# Interface edits in an antibody Fv against ribosomal protein uL10

The target, large ribosomal subunit protein uL10 from Alphaproteobacteria, is represented by this sequence: MDRSQKTELVSHMREALQQAKVVVVTQQLGLSVAEATTLRRQMREAQAEFKVLKNTLAQIAVKDTPLEGMSSLFKGPTAIAFSQDPVGAAKAAAKFAEKNDKLVIIGGFMDGQLLSPAAVKALATLPSLDELRSTLIALVMAPATKLAILAKEPAARLARVLSAKGAV

The starting antibody Fv is: VH: QVQLVQSGAEVKKPGASVKVSCKASGYTFTDDVIHWVRQAPGQGLEWVGWINPENGDTFYAQKFRGRVTMTRDTSISTAYMELSRLRSDDTAVYYCARMERKSHPTDLDYWGRGTLVTVSS VL: QAVLTQPPSVSGAPGQRVTISCTGSSSNIGAGERVHWYQQLPGTAPKLLIYGNDERPSGVPDRFSGSKSGTSASLAITGLQAEDEADYYCQSREDGSVGQVFGGGTQLTVL

Structure prediction before any mutation:
């Protein structure tokens, strides 16, 4: 990749990462082509993007942005998953890593906070925005008490609470 | 039949470097990952790092970062581990071991016999 | 740095059952990371004994078994024999990385 192509890639990544609601950093231990294809498909199903980026370029992409705290995560053979859904990238990464030891969640970033691997995995257990919207629609036809339980904790607020408890 | 044949014993002085080789046979060298594990006399196993021969990706234990370099030569199916600025506590047997890249991937199924590296003044 | 803790030694008489524990944390074994076991006979390289928590490679007798629960894994040896006298190591992924970690090892003595 020449210097001009690297500059365009970095600029694109800076914009994409700043627009994302959640960013997840992973390491990989030699995924096969078939496994990488499966992972990319699972990411698309979660409306997440998955990019392999050299660590030096990733560090440049987050420098002088609100995501600069992520620089410490870019070590070893890393890849970045990110999504507009506040849990989508985390769900896809956690689902794949559960069944495949060659993908490791090393951390993430959400709402200005660096997330530990445990916090990312906890975030992955929350309903997605689409899942939460579907549950709320079903409950509009149900007794008011069930609706009150779901309305107390929107997914984004639950993610922040779980991040605060998982972070030290 | 999978075999990992390692280079012979080495005696080094403190401050020197050592480069241990591990020649693979019985499988396609680039299909699987090579790990390096050391064992000081009378001590347990200590993981040093791994190399993926397909693309040259490496990952080192924090203790060895800055002193270890793992390389490979795919034309002769050989992995290398070089450890620099040797200290007396680097005296150990250094093993290479294969990690198959299938769906249960972090076990080390075949081991070399080990290479004794002795660091003494 | 993640640590896998094993008892330094265990012993048993021939024919008995012994177990060797491997205790990790919520970020490795407790997070679903698989555990592998190695037998190292005196003067030899380690040999894979159990992989994927409980799978035996070909040639390993069925009196060796592995299990995992919570943040710990266990290697069980039934019908203990003199040739089982060896060092035993667990191995899993290092916390939060693709790095690996071994337990400190357990010396098994057959009485």
């Amino acid at each position: 990749m020449d210097r001009s192509q690297k500059t365009e890639l970095v600029s694109h990544m800076r914009e994409a990462l700043q627009q994302a609601k959640v960013v997840v950093v992973t390491q990989q231990l030699g995924l096969s082509v078939a496994e990488a294809t499966t992972l990319r498909r699972q990411m698309r199903e979660a409306q997440a993007e998955f990019k392999v980026l050299k660590n030096t370029l990733a560090q440049i992409a987050v420098k002088d942005t609100p995501l600069e705290g992520m620089s410490s995560l870019f070590k070893g053979p890393t890849a970045i998953a990110f999504s507009q859904d506040p849990v989508g990238a985390a769900k896809a990464a956690a689902k794949f890593a559960e069944k495949n030891d060659k993908l490791v969640i090393i951390g993430g970033f959400m709402d200005g906070q660096l997330l530990s691997p445990a916090a990312v995995k906890a975030l992955a257990t929350l309903p997605s925005l689409d899942e939460l919207r579907s549950t709320l629609i079903a409950l509009v036809m149900a007794p008011a008490t069930k609706l009150a339980i779901l309305a107390k904790e929107p997914a984004a607020r639950l993610a922040r609470v779980l991040s605060a408890k998982g972070a030290v | 039949q999978v075999q990992l044949v390692q280079s012979g014993a080495e005696v080094k002085k403190p401050g020197a470097s050592v480069k241990v080789s591990c020649k693979a046979s019985g499988y396609t060298f680039t299909d699987d990952v090579i790990h390096w594990v050391r064992q000081a006399p009378g001590q347990g196993l200590e993981w040093v790092g791994w190399i993926n021969p397909e693309n040259g990706d490496t990952f080192y234990a924090q203790k060895f970062r800055g002193r270890v370099t793992m390389t490979r030569d795919t034309s002769i199916s050989t992995a290398y581990m070089e450890l620099s600025r040797l200290r007396s506590d680097d005296t150990a047997v250094y093993y290479c071991a294969r990690m198959e890249r299938k769906s249960h991937p972090t076990d080390l199924d075949y081991w070399g016999r080990g290479t004794l590296v002795t660091v003494s003044s | 740095q993640a640590v896998l803790t094993q008892p330094p030694s265990v012993s048993g008489a021939p024919g008995q059952r012994v177990t060797i524990s491997c205790t990790g944390s919520s970020s490795n074994i407790g997070a679903g990371e698989r555990v592998h076991w190695y037998q190292q006979l005196p003067g030899t390289a380690p040999k894979l004994l159990i992989y994927g928590n409980d799978e035996r490679p070909s040639g390993v007798p069925d009196r060796f078994s592995g299990s995992k629960s919570g943040t710990s894994a266990s290697l069980a040896i039934t019908g203990l024999q003199a040739e089982d006298e060896a060092d035993y190591y667990c191995q899993s992924r290092e916390d939060g990385s693709v790095g690996q970690v071994f337990g400190g090892g357990t010396q098994l003595t057959v009485l």

Numbering is sequential along each chain. Binder residues carry H: (heavy chain) or L: (light chain), and residues without a prefix belong to the target. All structures and changes in binding described here are a model's predictions, not measurements.

The site centres on two target segments, Gln27 to Leu31 and Glu98 to Ile106, with Gly76 and Pro77 alongside. In the starting Fv, H:Trp50, H:Met99 and L:Val98 gather around the hydrophobic Leu29, while L:Arg34 and L:Arg93 meet the acidic Asp101. Each design is made from, and compared with, the working design, which is the best so far and initially the starting Fv.

## The Asp101 loop and its partners

Design 1 carries L:p.Arg34Pro + L:p.Arg93Met. L:Arg34, in CDR-L1, forms a salt bridge with Asp101. L:Arg93, in CDR-L3, lies against Asp101 and Val104 and hydrogen-bonds to the backbone of Asp101 and Leu103. Computed binding goes down, and the starting Fv stays. The variant cannot be placed reliably on the target. Neither new side chain offers a positive charge or a hydrogen-bond donor, a likely cost beside an acidic loop, although the two effects cannot be separated.

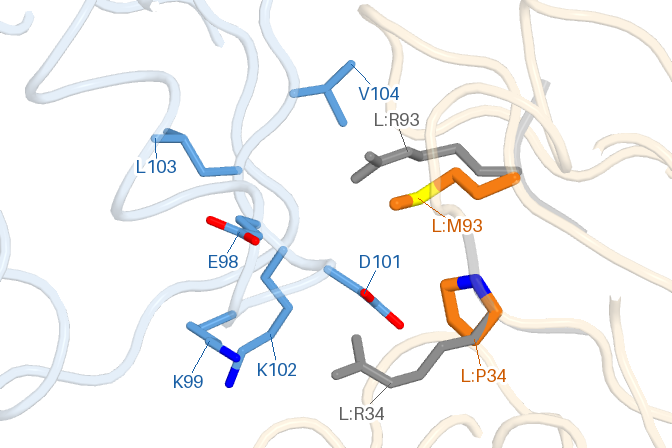
L:p.Arg34Pro + L:p.Arg93Met are laid onto the earlier pose near Asp101, Leu103 and Val104, with old side chains gray, new ones orange and target residues blue. Here and below, any dashes link polar atoms that lie close in one sampled model; the description keeps to bonds found in a majority of the models.

Design 2 carries H:p.Ser103Asp + H:p.His104Lys, at CDR-H3 positions that have no consistent contact with the target. It ranks higher and becomes the working design. The backbone of H:Asp103 now hydrogen-bonds to Lys102. H:Lys104 rests against Lys99, bonds to its backbone, and shares a main-chain hydrogen bond with Asp101. Because so much of this involves backbone atoms, the pair may help by settling CDR-H3 alongside the target loop.

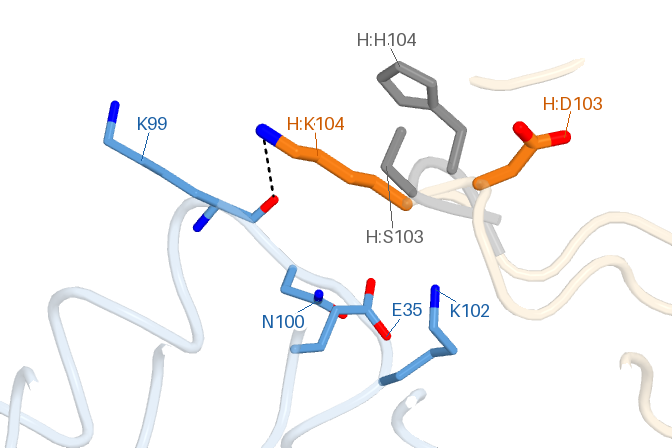
H:p.Ser103Asp + H:p.His104Lys are shown with Glu35, Lys99, Asn100 and Lys102.

Design 3 makes H:p.Thr106Val, replacing a CDR-H3 threonine that sits against Asp101. Predicted binding is reduced, and the variant is set aside. The valine only grazes Leu29 and Asp101. The hydrogen bonds from H:Arg101 to Gly30 and from H:Lys104 to Asp101 disappear, and H:Arg65 comes near the similarly charged Lys75. In this version of the loop, exchanging a hydroxyl for a methyl seems enough to disturb neighbouring contacts.

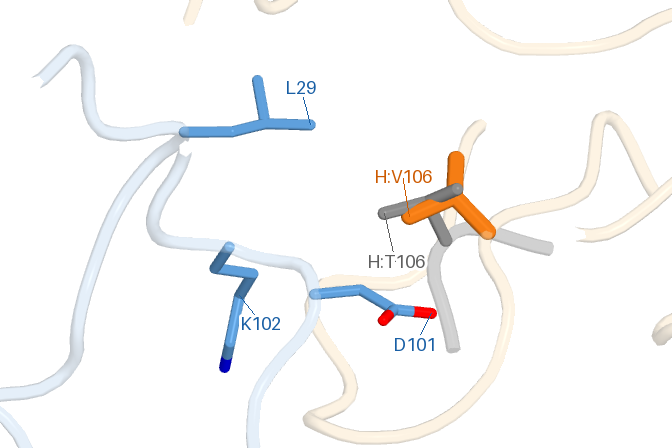
H:p.Thr106Val is shown with Leu29, Asp101 and Lys102.

Design 4 makes H:p.Lys104Trp, where the lysine engages Lys99 and the Asp101 backbone. Computed binding goes down sharply, so the lysine stays. No dependable model of the complex emerges. The position accommodates histidine in the starting Fv and lysine here, which suggests that the larger, rigid indole is hard to fit beside the target loop.

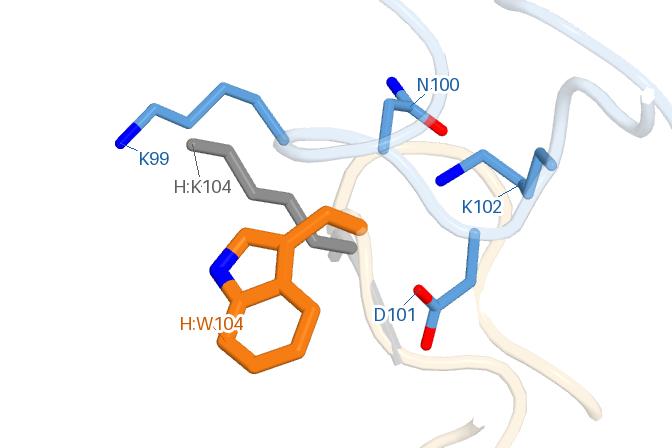
H:p.Lys104Trp is shown with the target segment from Lys99 to Lys102.

## The light-chain loops beside Asp101 and Val104

Design 5 introduces L:p.Gly96Tyr in CDR-L3, where the glycine lightly brushes Val104 and Ile106. Predicted binding is essentially unchanged, and design 2 remains the working design. The tyrosine reaches Pro117, but the backbone bonds from H:Asp103 to Lys102 and from H:Lys104 to Asp101 are lost, and H:Asp103 approaches the acidic Glu35. A favourable contact between rings may be offset by these costs in CDR-H3.

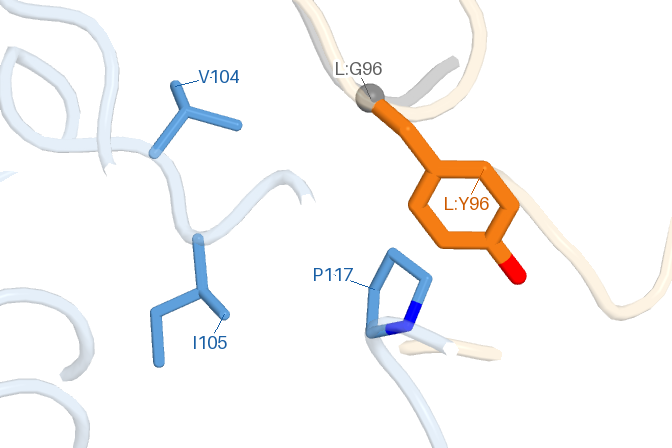
L:p.Gly96Tyr is shown with Val104, Ile105 and Pro117.

Design 6 combines H:p.Thr106Lys + L:p.Arg34Glu + L:p.Arg93Lys. All the original residues contact Asp101, with L:Arg34 supplying the salt bridge and L:Arg93 also touching Val104. The design ranks far lower and is dropped. Its position on the target is uncertain. Glutamate would put a negative charge beside Asp101, making repulsion a plausible cause, though either lysine could contribute.

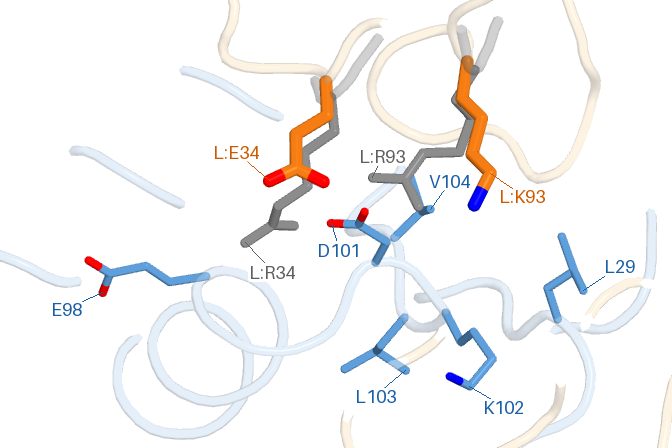
L:p.Arg34Glu + L:p.Arg93Lys are laid onto the earlier pose near Glu98, Asp101 and Val104.

Design 7 makes L:p.Ser97Ile, at a CDR-L3 serine in marginal contact with Gln27 and Val104. Predicted binding is greatly reduced, and the serine is kept. The model finds no convincing bound arrangement, and the serine's faint contacts do not explain so large a loss. A bulkier, branched residue might distort the loop that holds L:Arg93 and L:Val98.

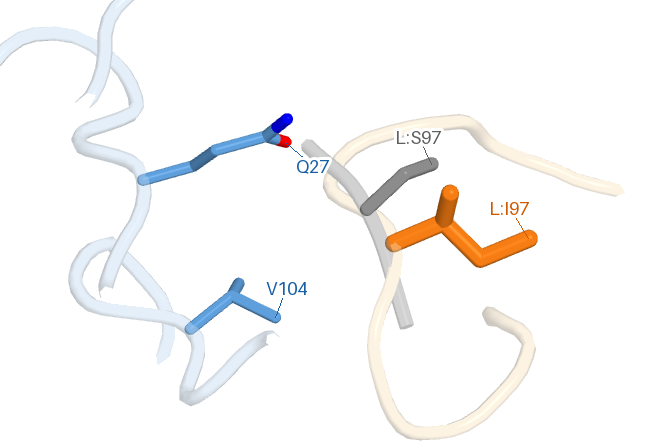
L:p.Ser97Ile is shown with Gln27 and Val104.

## Between Leu29 and the Asp101 loop

Design 8 combines H:p.Arg101Gly + H:p.Thr106Val + L:p.Glu33Gln. In CDR-H3, H:Arg101 hydrogen-bonds to the backbone of Gly30 and Leu31, and through its own backbone to Lys102. H:Thr106 touches Asp101, and L:Glu33 of CDR-L1 places a negative charge near that same aspartate. Computed binding goes up, making this the working design.

H:Gly101 retains the bond to Lys102, H:Val106 fits against Asp101 and Lys102, and L:Gln33 just reaches Lys121. L:Arg34 gains a hydrogen bond to the Glu98 backbone. Meanwhile, L:Arg93 loses contact with Val104, and the backbone bonds from H:Asp103 to Lys102 and from L:Val98 to Gln27 disappear. Relief of charge repulsion may contribute, and glycine may let the loop accommodate a valine that is unfavourable alone in design 3. No single edit can be credited.

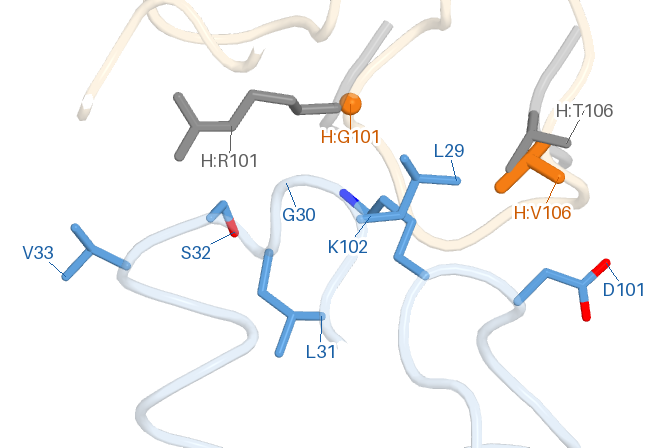
H:p.Arg101Gly + H:p.Thr106Val are shown with Leu29, Gly30, Leu31, Asp101 and Lys102.

Design 9 makes H:p.Met99Leu, at a CDR-H3 methionine that now touches both Leu29 and Lys102. It ranks far lower and is not carried forward. Its contacts cannot be assigned with confidence. Since leucine is also hydrophobic, the loss points to shape: the flexible, unbranched methionine probably fits a space that a branched side chain cannot.

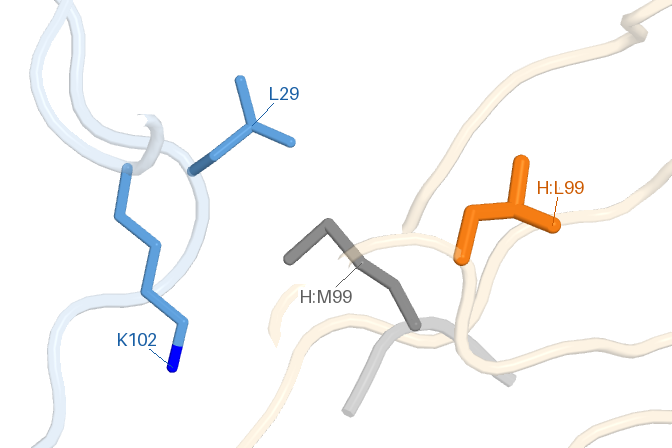
H:p.Met99Leu is shown with Leu29 and Lys102.

Design 10 carries H:p.Trp50Phe + H:p.Met99Val + L:p.Arg34Lys. H:Trp50, in CDR-H2, covers Leu29 and Pro77, H:Met99 meets Leu29 and Lys102, and L:Arg34 engages Asp101 and the Glu98 backbone. Computed binding goes down steeply, leaving design 8 in place. The variant has no well-defined placement. Each edit preserves chemical class, but the smaller hydrophobic residues may leave gaps around Leu29, and lysine lacks arginine's broad hydrogen-bonding group.

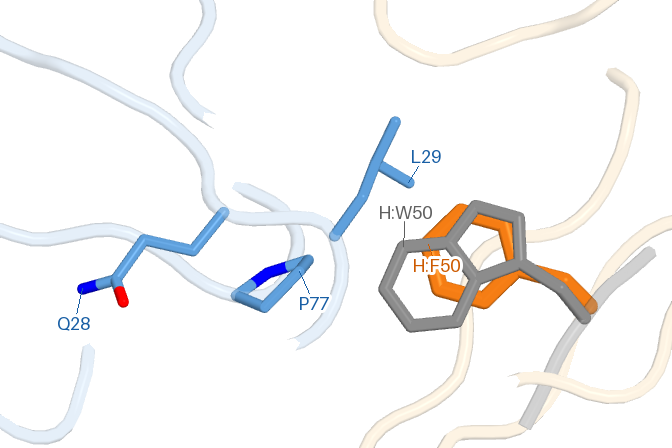
H:p.Trp50Phe is shown with Gln28, Leu29 and Pro77.

Design 11 pairs L:p.Arg34Ser + L:p.Ser97Tyr. The arginine bonds to Asp101 and Glu98, whereas the serine only skims Gln27 and Val104. Predicted binding is strongly reduced, and neither edit is kept. No trustworthy complex is obtained. Loss of the salt bridge is one likely cause, but design 7 suggests that enlarging L:Ser97 could be damaging by itself.

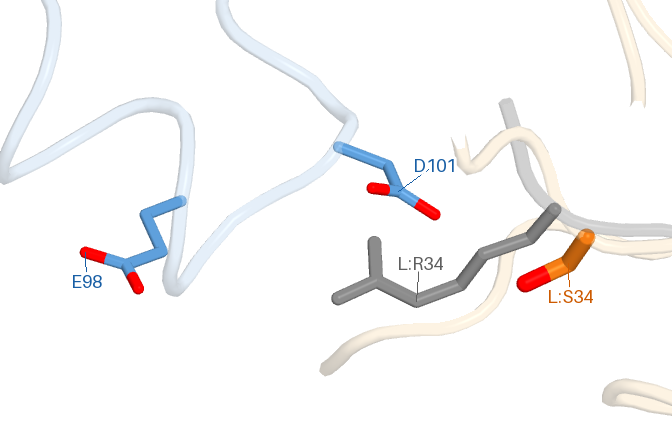
L:p.Arg34Ser is shown with Glu98 and Asp101.

## CDR-H3 and the neighbouring loops

Design 12 combines H:p.Gly101Arg + H:p.Lys104Asp + H:p.Val106Gly. The H:Gly101 backbone bonds to Lys102, H:Lys104 is now only in slight contact with Asp101, and H:Val106 lies against Asp101 and Lys102. The variant ranks far below the working design and is discarded. Its binding geometry is unresolved. Earlier designs tolerate H:Arg101, so the likelier causes are the added negative charge near Asp101 and the removal of the valine side chain, though neither is tested alone.

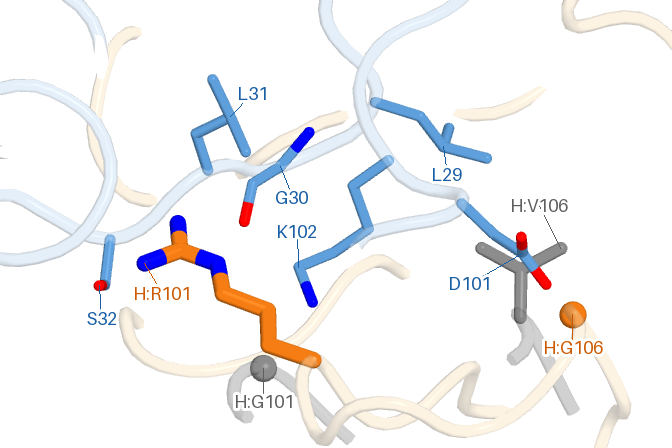
H:p.Gly101Arg + H:p.Val106Gly are shown with Leu29, Gly30, Asp101 and Lys102.

Design 13 carries H:p.Val33Leu + H:p.Val106Lys + L:p.Val98Ile. H:Val33, in CDR-H1, touches Leu29, H:Val106 meets Asp101 and Lys102, and L:Val98 nestles among Gln27, Leu29 and Val104. Computed binding goes down by a wide margin, and the valines stay. The model cannot settle on a bound structure. Larger side chains may crowd Leu29, and H:Lys106 may sit poorly beside Lys102, but their shares of the loss are unknown.

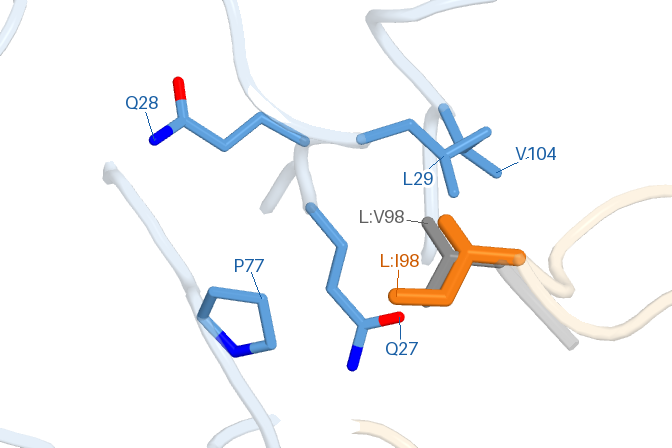
L:p.Val98Ile is shown with Gln27, Leu29, Pro77 and Val104.

Design 14 makes H:p.Pro105Tyr, at a CDR-H3 proline that scarcely contacts Asp101. Predicted binding is improved, and the edit joins the working design. The tyrosine itself only brushes Asp101 and Lys102, but H:Asp103 regains its backbone bond to Lys102 and H:Lys104 settles against Asn100. The benefit appears indirect, perhaps because removing proline's backbone constraint lets its neighbours align with the target.

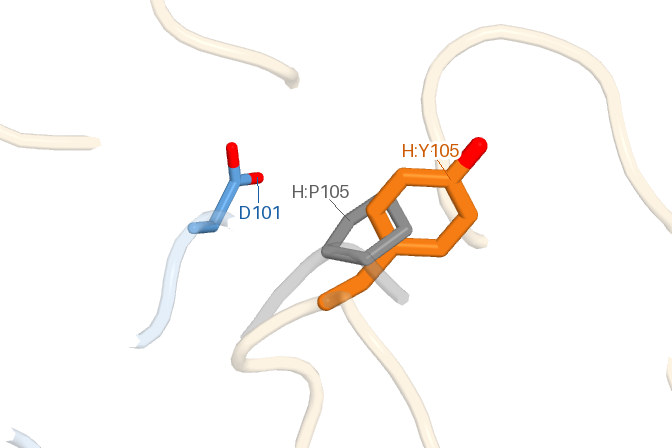
H:p.Pro105Tyr is shown with Asp101.

## The interface as a whole

Design 14 is the best overall, ranking far higher than the starting Fv, with a confidently predicted interface. It carries H:p.Arg101Gly + H:p.Ser103Asp + H:p.His104Lys + H:p.Pro105Tyr + H:p.Thr106Val + L:p.Glu33Gln.

Its sequence is: VH: QVQLVQSGAEVKKPGASVKVSCKASGYTFTDDVIHWVRQAPGQGLEWVGWINPENGDTFYAQKFRGRVTMTRDTSISTAYMELSRLRSDDTAVYYCARMEGKDKYVDLDYWGRGTLVTVSS VL: QAVLTQPPSVSGAPGQRVTISCTGSSSNIGAGQRVHWYQQLPGTAPKLLIYGNDERPSGVPDRFSGSKSGTSASLAITGLQAEDEADYYCQSREDGSVGQVFGGGTQLTVL

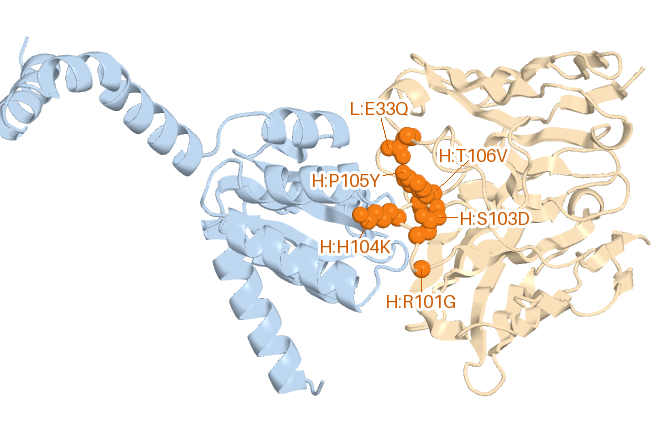
The whole complex is shown with the target pale blue, the binder pale orange and the side chains that differ from the start as orange spheres.

The predictions favor a closely fitted hydrophobic surround for Leu29, formed by H:Val33, H:Trp50, H:Met99 and L:Val98, with H:Trp50 and H:Asp57 against Pro77. At Asp101 they favor positive, hydrogen-bonding side chains, namely L:Arg34 and L:Arg93, although these are only ever edited in combination. L:Asp95 adds a salt bridge to Lys121. In CDR-H3, they favor a loop that offers backbone hydrogen bonds to Asp101 and Lys102 through H:Gly101, H:Asp103 and H:Lys104. Tyrosine is preferred to proline at H:105, while the choice between threonine and valine at H:106 appears to depend on the surrounding residues.

The clearest things to avoid, each tested alone, are leucine at H:99, tryptophan at H:104 and isoleucine at L:97. The combined edits also argue, less directly, against placing acidic residues near Asp101 or resizing the side chains around Leu29.